A glutamate on a β-strand, with an isoleucine two positions before it and the N-terminal helix close by, marks the binding site on our target, a nuclear transport factor 2 family protein from Alphaproteobacteria. The binder is a nanobody. Every structure and every change in binding described here comes from a computational prediction, and none from an experiment.

Target sequence: MDKIHLAQFAEATAHNDPDTAFKHVSEHIVLHSPIFDDAFIGKAEVRRVIQAVKSIVDATARTGIAEGDDRVVVFNTITLGGVSAETAELIQVDADGLIDRITVMWRPLRALLEGQGRLAGLLGRDR

Starting nanobody: QVQLQESGGGLVQPGGSLRLSCAASGTTIGNFIMGWYRQAPGKERELVASIFSSGSTGYAESVEGRFTISRDNVKNTLYLQMNSLKPEDTAMYYCRDFFNGSWGQGTQVTVSS

Computed backbone of the complex, before any changes:
């Protein structure tokens, strides 16, 4: 399996380069939020979500990366609204190697609550 | 502290070959995804090759079939074998540690007749 799309996506999002990142994404991508129950579906919608989250984050630092056959997990620390979070982003690919699923996880609860408060209006989601 | 030092660049004729090396210290290159980027004058850096800890690789379409990324875990060194070089491959080449986000200083490759 050629893993160039997985590598390109992980790096492009770390550099806040959505134009490059989304060249490697399936049109059928699904993003599972750490905050909101229902998934975000589709390339345009997932791009909108990622940009909204970036707009409320004051700082990001890569803390690790773990690998699987068809996936990576990117670990970061972020700060928002005076609160720090540890994050993990599980990034998975389809049979063509394009990114088709992202699952985002945060800790601690204080960070999720801060994120919810800032993102609900931006994303049009209540919970 | 992670340090990455590229070498092996130079001037080469079209169709020629070069082998780039990236010596690493402060990190173990076999444990994490690593890659080679390049930046041509007036262009953004682009990822041209990556190698995962499993040994799985990925290549940009522009270099697939011509470039080969590899590593020597004993020497803690990443390599890029570049064959069938074209003028379009002229760029500064950088190695990159995806885990720590570190860059090397770069090595210049110039393909010209």
């Amino acid at each position: 399996m050629d893993k160039i799309h997985l590598a390109q996506f992980a790096e492009a999002t770390a550099h806040n380069d959505p134009d490059t990142a989304f060249k490697h994404v399936s049109e059928h991508i699904v993003l599972h939020s750490p905050i909101f129950d229902d998934a975000f579906i589709g390339k345009a919608e997932v791009r909108r979500v990622i940009q909204a989250v970036k707009s409320i984050v004051d700082a990001t630092a890569r803390t690790g990366i773990a690998e699987g056959d068809d996936r990576v997990v990117v670990f970061n620390t972020i700060t928002l609204g005076g609160v720090s979070a540890e994050t993990a982003e599980l990034i998975q690919v389809d049979a063509d190697g394009l990114i088709d699923r992202i699952t985002v996880m945060w800790r601690p609860l204080r960070a999720l609550l801060e994120g919810q408060g800032r993102l609900a209006g931006l994303l049009g989601r209540d919970r | 502290q992670v340090q990455l030092q590229e070498s092996g660049g130079g001037l080469v004729q079209p169709g020629g070959s070069l082998r780039l090396s990236c010596a690493a210290s402060g990190t173990t290159i076999g444990n994490f995804i690593m890659g080679w980027y390049r930046q041509a004058p007036g262009k953004e850096r682009e990822l041209v090759a990556s190698i995962f800890s499993s040994g799985s690789t990925g290549y940009a379409e522009s270099v697939e079939g011509r470039f080969t990324i590899s590593r020597d875990n004993v020497k803690n060194t990443l390599y890029l074998q570049m064959n069938s070089l074209k003028p379009e491959d002229t760029a500064m080449y950088y190695c990159r540690d995806f885990f720590n986000g570190s860059w090397g200083q770069g090595t210049q490759v110039t393909v010209s007749s």

Numbering runs sequentially along each chain and follows no antibody scheme. The target's glutamate is Glu67, and its strand also carries Arg62 and Ile65. The helix presents Ala7, Glu11 and His15, and is preceded by a short loop holding Asp2 and Lys3.

At the start, the nanobody's CDR2 loop lies between target Lys3 and Glu67, CDR1 touches the strand, and CDR3 spans strand and helix. Framework residues Tyr37 and Leu47 also meet the helix. Each trial mutates the best design so far, called the baseline, and is compared with it. Mutated residues always belong to the nanobody.

Trial 1 combines S50W, R96A and F98Y. Ser50 only grazes target Ile4 and Ala7. Arg96 forms a salt bridge with target Glu11 and a hydrogen bond to His15, while Phe98 rests on target Ala7 and Glu11 and makes a backbone hydrogen bond to Arg62. The set is predicted to diminish binding greatly. No reliable pose emerges, so the new contacts are unknown. Losing the charge pair and crowding a tryptophan against the helix are both plausible causes.

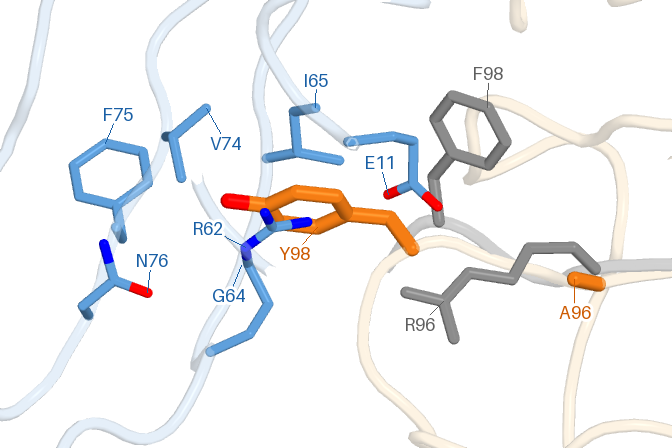
F98Y and R96A are shown near target Glu11, Arg62 and Ile65, with old side chains gray, new ones orange and target residues blue. Here and below, any dashes link polar atoms that lie close in one sampled model; the text goes by what most predictions agree on, which may be fewer bonds.

Trial 2 makes F52M, S54A and F99Q. Phe52 sits among target Lys3, Leu6, Ala7 and Glu67, Ser54 brushes target Lys3 and Glu67, and Phe99 lies on target Gly64 and Ile65. Predicted binding is sharply diminished, and the nanobody cannot be placed with confidence. Exchanging two rigid rings for flexible chains may remove too much nonpolar packing.

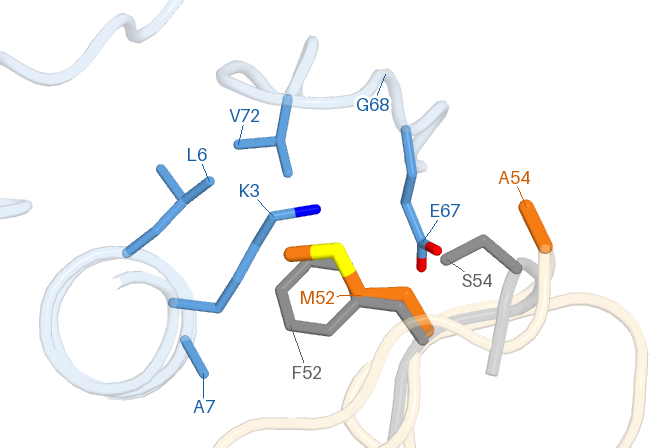
F52M and S54A appear with target Lys3, Leu6, Ala7 and Glu67.

Trial 3 pairs S50A with F99E, replacing the serine beside the target helix and the ring on target Gly64 and Ile65. This pair is predicted to boost binding greatly and becomes the baseline. Glu99 forms a salt bridge with target Arg62, while Ala50 just reaches target Ala7. Elsewhere, nanobody Ser54 gains a hydrogen bond to target Glu67, nanobody Ile33 lets go of that residue, and Tyr37 loses its hydrogen bond to target Glu11. The new charge pair is the likeliest benefit, though its effect cannot be separated from that of S50A.

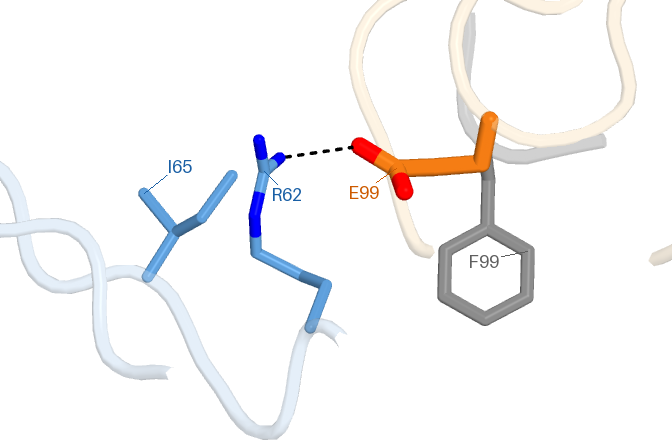
F99E is shown beside target Arg62 and Ile65.

Trial 4 introduces F52W, Y59L and F98Y. In this baseline Phe52 also reaches target Val72, Tyr59 makes a backbone hydrogen bond to target Asp2, and Phe98 covers target Ala7 and Glu11. Together the mutations are predicted to diminish binding severely, leaving no dependable pose. Tryptophan may be too bulky for the space between helix and strand, although either of the other changes could contribute.

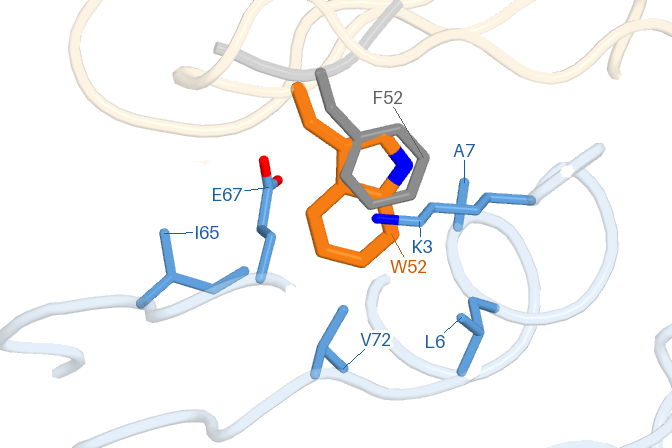
F52W is drawn among target Lys3, Leu6, Ala7, Ile65, Glu67 and Val72.

In trial 5, F52T alters the ring between helix and strand, and R96W alters the partner of target Glu11 and His15. The result is greatly diminished binding in the prediction, with no clear placement of the nanobody. Threonine probably fills too little of the ring's space, and tryptophan offers the glutamate no positive charge.

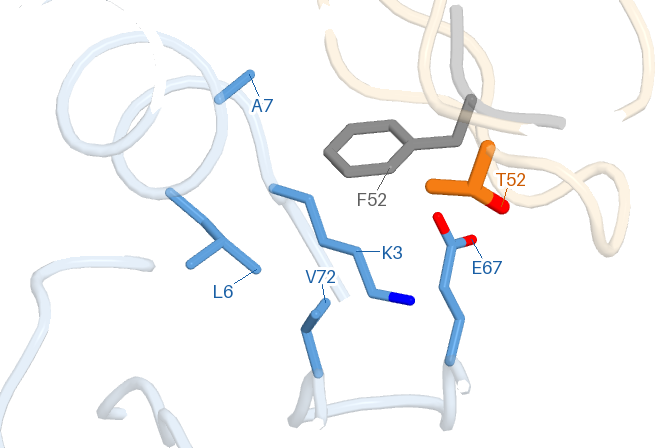
F52T appears with target Lys3, Leu6, Ala7, Glu67 and Val72.

Trial 6 tests F52L at the same ring, along with S54T at the serine that hydrogen-bonds to target Glu67. These mutations are predicted to diminish binding steeply. With no trustworthy pose, we can only infer a cause: each keeps the general chemistry of the old residue, so shape may be what matters. Leucine lacks a flat face, and threonine branches close to the backbone.

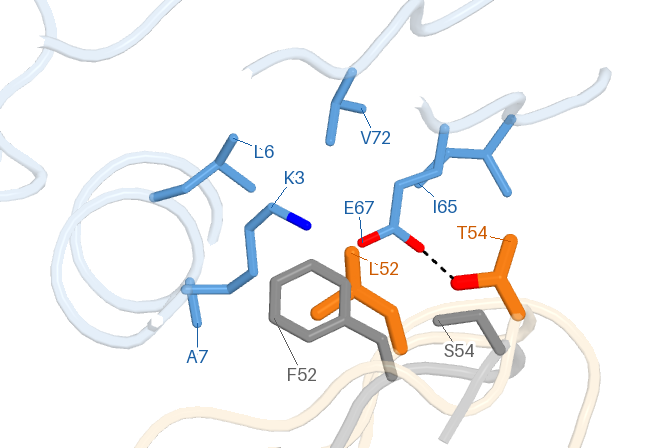
F52L and S54T are shown with target Lys3, Leu6, Ala7, Ile65 and Glu67.

Trial 7 brings in S54R and G58L. Ser54 bonds to target Glu67, and Gly58 lies in light contact with target Asp2, Lys3 and Ile4. Modelled binding is much diminished, and the complex has no convincing arrangement. An arginine near a glutamate helps only if it fits, and both new side chains may be too large for this close approach.

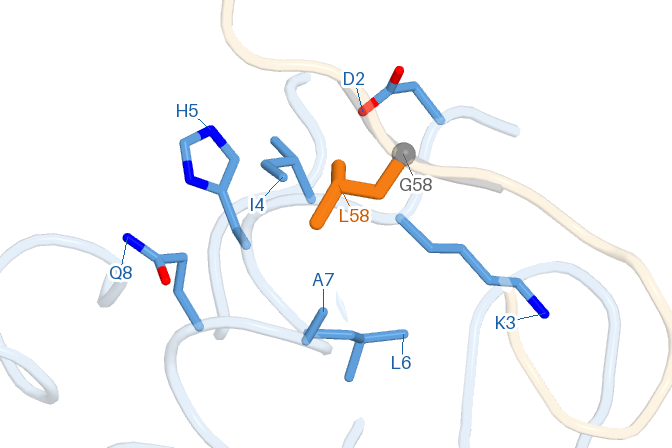
G58L is drawn against the target stretch from Asp2 to Gln8.

Trial 8 couples G58L with G101H, changing the glycine by the target's N-terminal loop and another that skims target His15. This combination is predicted to diminish binding heavily, again without a reliable pose. G58L is common to this trial and the previous one, which suggests, without proving, that position 58 has little room for a side chain.

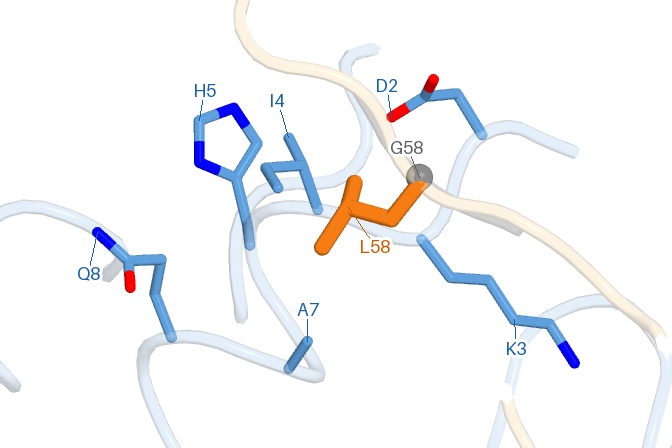
G58L appears beside target Asp2, Lys3, Ile4 and Gln8.

Trial 9 makes T28I and S54G. Thr28 has no lasting contact with the target, whereas Ser54 hydrogen-bonds to target Glu67. A large boost in binding is predicted, and both mutations join the baseline. Gly54 bonds to Glu67 through its backbone, Ile28 still has no steady partner, and nanobody Phe32 gains packing against target Arg62, Thr63 and Gly64. Glycine may let the CDR2 turn settle more easily, or Ile28 may reshape CDR1 indirectly. The contacts do not distinguish these explanations.

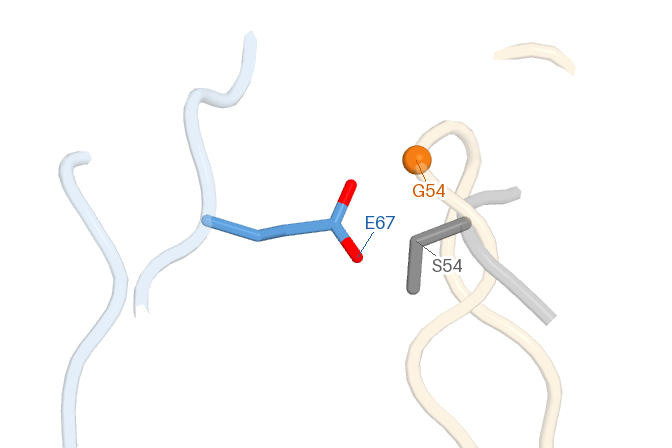
S54G is shown with target Glu67.

Trial 10 combines T57Q, Y59R and F98L. Thr57 pairs its backbone with that of target Lys3, Tyr59 has a backbone hydrogen bond to target Asp2, and Phe98 rests on target Ala7 and Glu11. The three are predicted to boost binding and are carried forward. All those contacts persist, and Arg59 adds a salt bridge to Asp2. Nanobody Phe52 also gains target Ile65, and Glu99 gains target Ala14. A positive charge plausibly suits Asp2, which also lies near the nanobody's negative Glu64, while the smaller leucine may let its neighbours pack more closely.

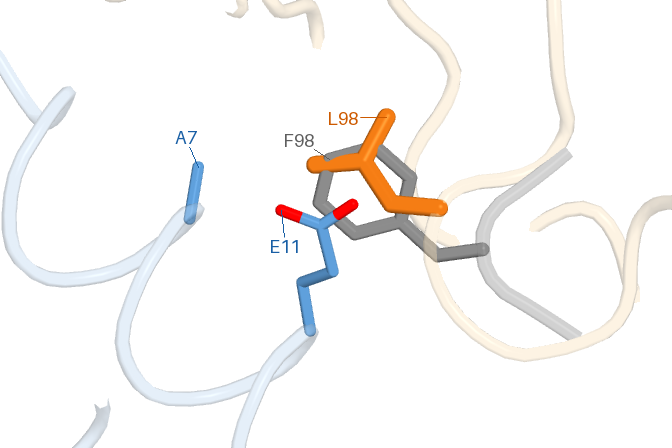
F98L is drawn against target Ala7 and Glu11.

Trial 11 tests F32Q and L98H. Phe32 lies along the target strand from Arg62 to Ile65, and Leu98 touches target Ala7 and Glu11. The pair is predicted to diminish binding, so the baseline stands. His98 keeps the packing and adds a hydrogen bond to the backbone of Ala7, but Gln32 makes no stable contact, and nanobody Tyr37 loses its hold on Glu11. The new bond apparently does not repay these losses.

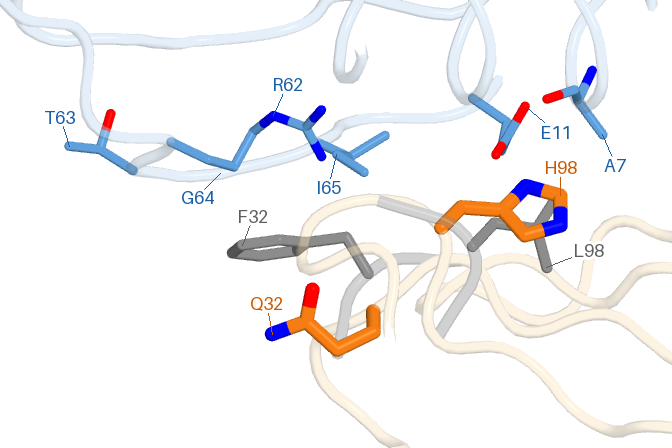
L98H and F32Q appear with target Ala7, Glu11 and Arg62 through Ile65.

Trial 12 restores three starting residues through R59Y, L98F and E99F. Arg59 pairs with target Asp2, Leu98 sits on the helix, and Glu99 pairs with target Arg62 while touching Ala14. Reverting them is predicted to diminish binding greatly. Phe98 still covers target Ala7 and Glu11, and Phe99 finds target Thr63 and Gly64, but both salt bridges vanish and nanobody Phe32 loses most of its strand contact. This supports the idea that complementary charges suit these edges of the site better than rings do.

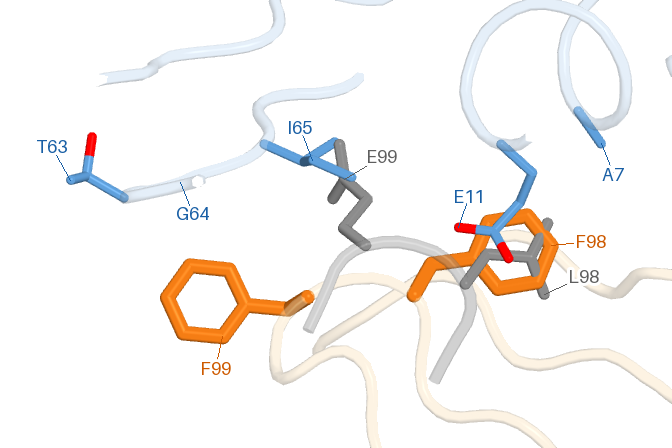
E99F and L98F are shown with target Ala7, Glu11, Thr63, Gly64 and Ile65.

Trial 13 introduces I33G, F52W and G54E. Ile33 and Phe52 both touch target Ile65, with Phe52 reaching across to the helix, and the Gly54 backbone bonds to target Glu67. Binding is predicted to be far weaker, and no credible pose results. Each change has a possible cost: glycine removes packing, tryptophan adds bulk, and glutamate brings a like charge toward Glu67.

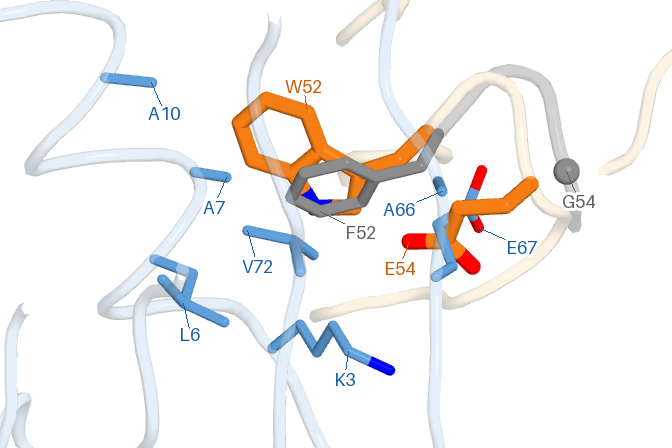
F52W and G54E are drawn near target Lys3, Leu6, Ala7 and Glu67.

In trial 14 the mutations are F32M, S53F and G54R. Phe32 covers the strand, Ser53 lightly touches target Ile65 and Glu67, and Gly54 bonds to the latter. They are predicted to diminish binding sharply. Phe53 now leans on Ile65 and Arg54 on Glu67, but Met32 has no steady partner, and nanobody Ile33 and Phe52 both lose Ile65. The added bulk seems to displace existing packing.

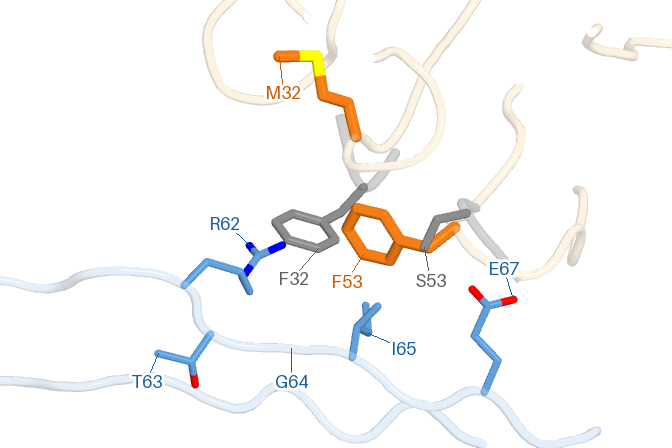
F32M and S53F appear beside target Arg62 through Ile65 and Glu67.

Trial 15 pairs G55R with R96N. Gly55 makes a backbone hydrogen bond to target Glu67, and Arg96 engages target Glu11 and His15. Here computed binding is greatly diminished. Arg55 preserves the backbone bond, whereas Asn96 loses touch with the target and nanobody Phe32 slips from much of the strand. Asparagine, short and neutral, probably cannot stand in for arginine, though G55R may share the blame.

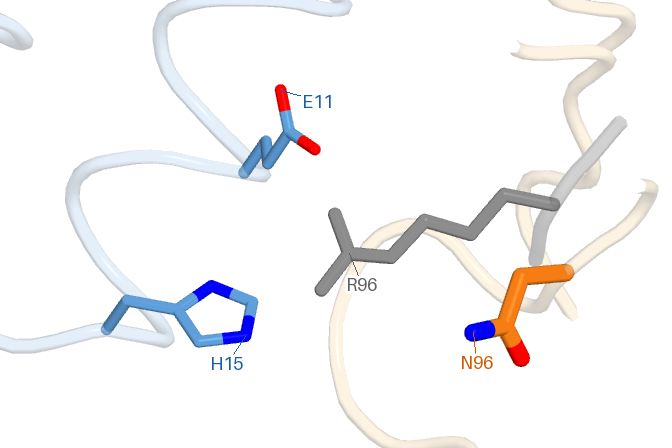
R96N is shown with target Glu11 and His15.

Trial 16 makes F52I and S56A. Phe52 spans helix and strand, and Ser56 hydrogen-bonds to both target Lys3 and Glu67. These changes are predicted to diminish binding by a wide margin. Ile52 touches target Lys3, Ile65, Glu67 and Val72 but misses Leu6 and Ala7 on the helix. Ala56 holds no steady contact, and nanobody Phe32 again loses much of its packing. The ring and the hydroxyl each appear to tie the two sides of the site together.

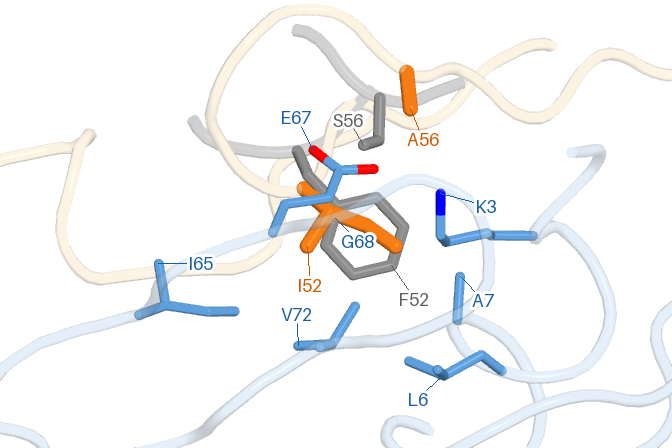
F52I and S56A are drawn with target Lys3, Leu6, Ala7, Ile65, Glu67 and Val72.

Trial 17 tests G55M and E99D. The Gly55 backbone bonds to target Glu67, while Glu99 contacts target Arg62 and Ala14. The two are predicted to diminish binding strongly. Met55 keeps its bond and adds packing on target Glu67 and Gly68, and Asp99 keeps the salt bridge, but the Ala14 contact goes, along with most of nanobody Phe32's packing. Charge alone is evidently insufficient. The shorter acid or the bulkier turn may shift the nanobody.

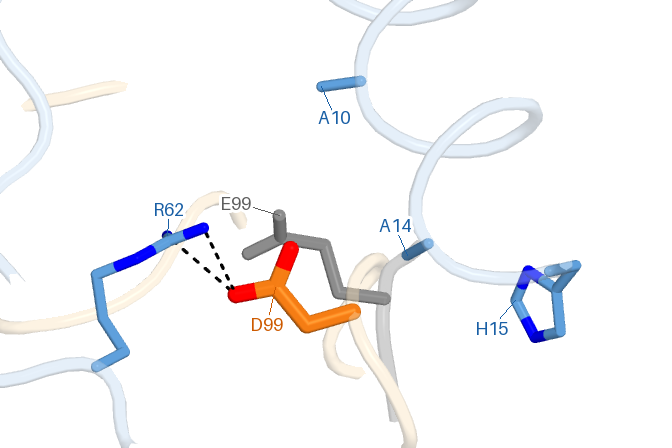
E99D appears among target Ala10, Ala14, His15 and Arg62.

Trial 18 combines F52L, S56A and L98S, changing the ring between helix and strand, the serine linking target Lys3 and Glu67, and the leucine on target Ala7 and Glu11. Predicted binding is severely diminished, and the nanobody's position is uncertain. Shrinking all three side chains probably removes too much packing and hydrogen bonding at once.

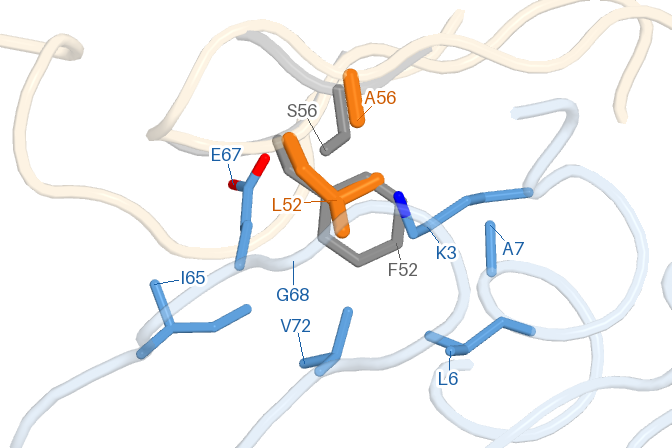
F52L and S56A are shown near target Lys3, Leu6, Ala7, Ile65 and Glu67.

The best design overall is that of trial 10, which carries T28I, S50A, S54G, T57Q, Y59R, F98L and F99E. Its interface is modelled with confidence, and it is predicted to bind far better than the starting nanobody.

Final sequence: QVQLQESGGGLVQPGGSLRLSCAASGTIIGNFIMGWYRQAPGKERELVAAIFSGGSQGRAESVEGRFTISRDNVKNTLYLQMNSLKPEDTAMYYCRDLENGSWGQGTQVTVSS

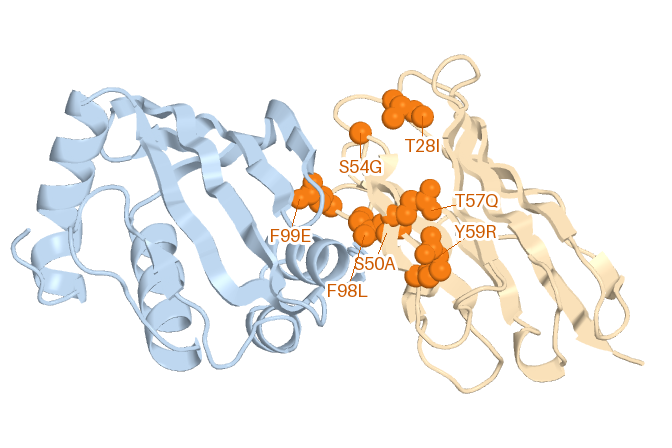
The whole final complex is shown with the target pale blue, the nanobody pale orange and the side chains that differ from the start as orange spheres.

What does this target want from a binder? Every trial changes several residues, so preferences at single positions remain inferences. At the centre, the predictions favor nonpolar packing: Phe52 between helix and strand, Phe32 and Ile33 on the strand, and leucine at position 98 over target Ala7, supported by framework Tyr37 and Leu47. Around this they favor long side chains of complementary charge, with Arg59 facing target Asp2, Arg96 facing target Glu11, and Glu99 facing target Arg62.

Near target Glu67, the predictions favor a compact turn of Gly54, Gly55 and Ser56 that offers backbone and hydroxyl hydrogen bonds, followed by backbone pairing between position 57 and target Lys3. They disfavor designs that replace Phe52, Phe32 or Arg96, put polar groups at position 98, or add bulk at positions 50, 53 to 55 and 58. They also warn against gaining a new contact at the expense of Phe32's packing along the strand.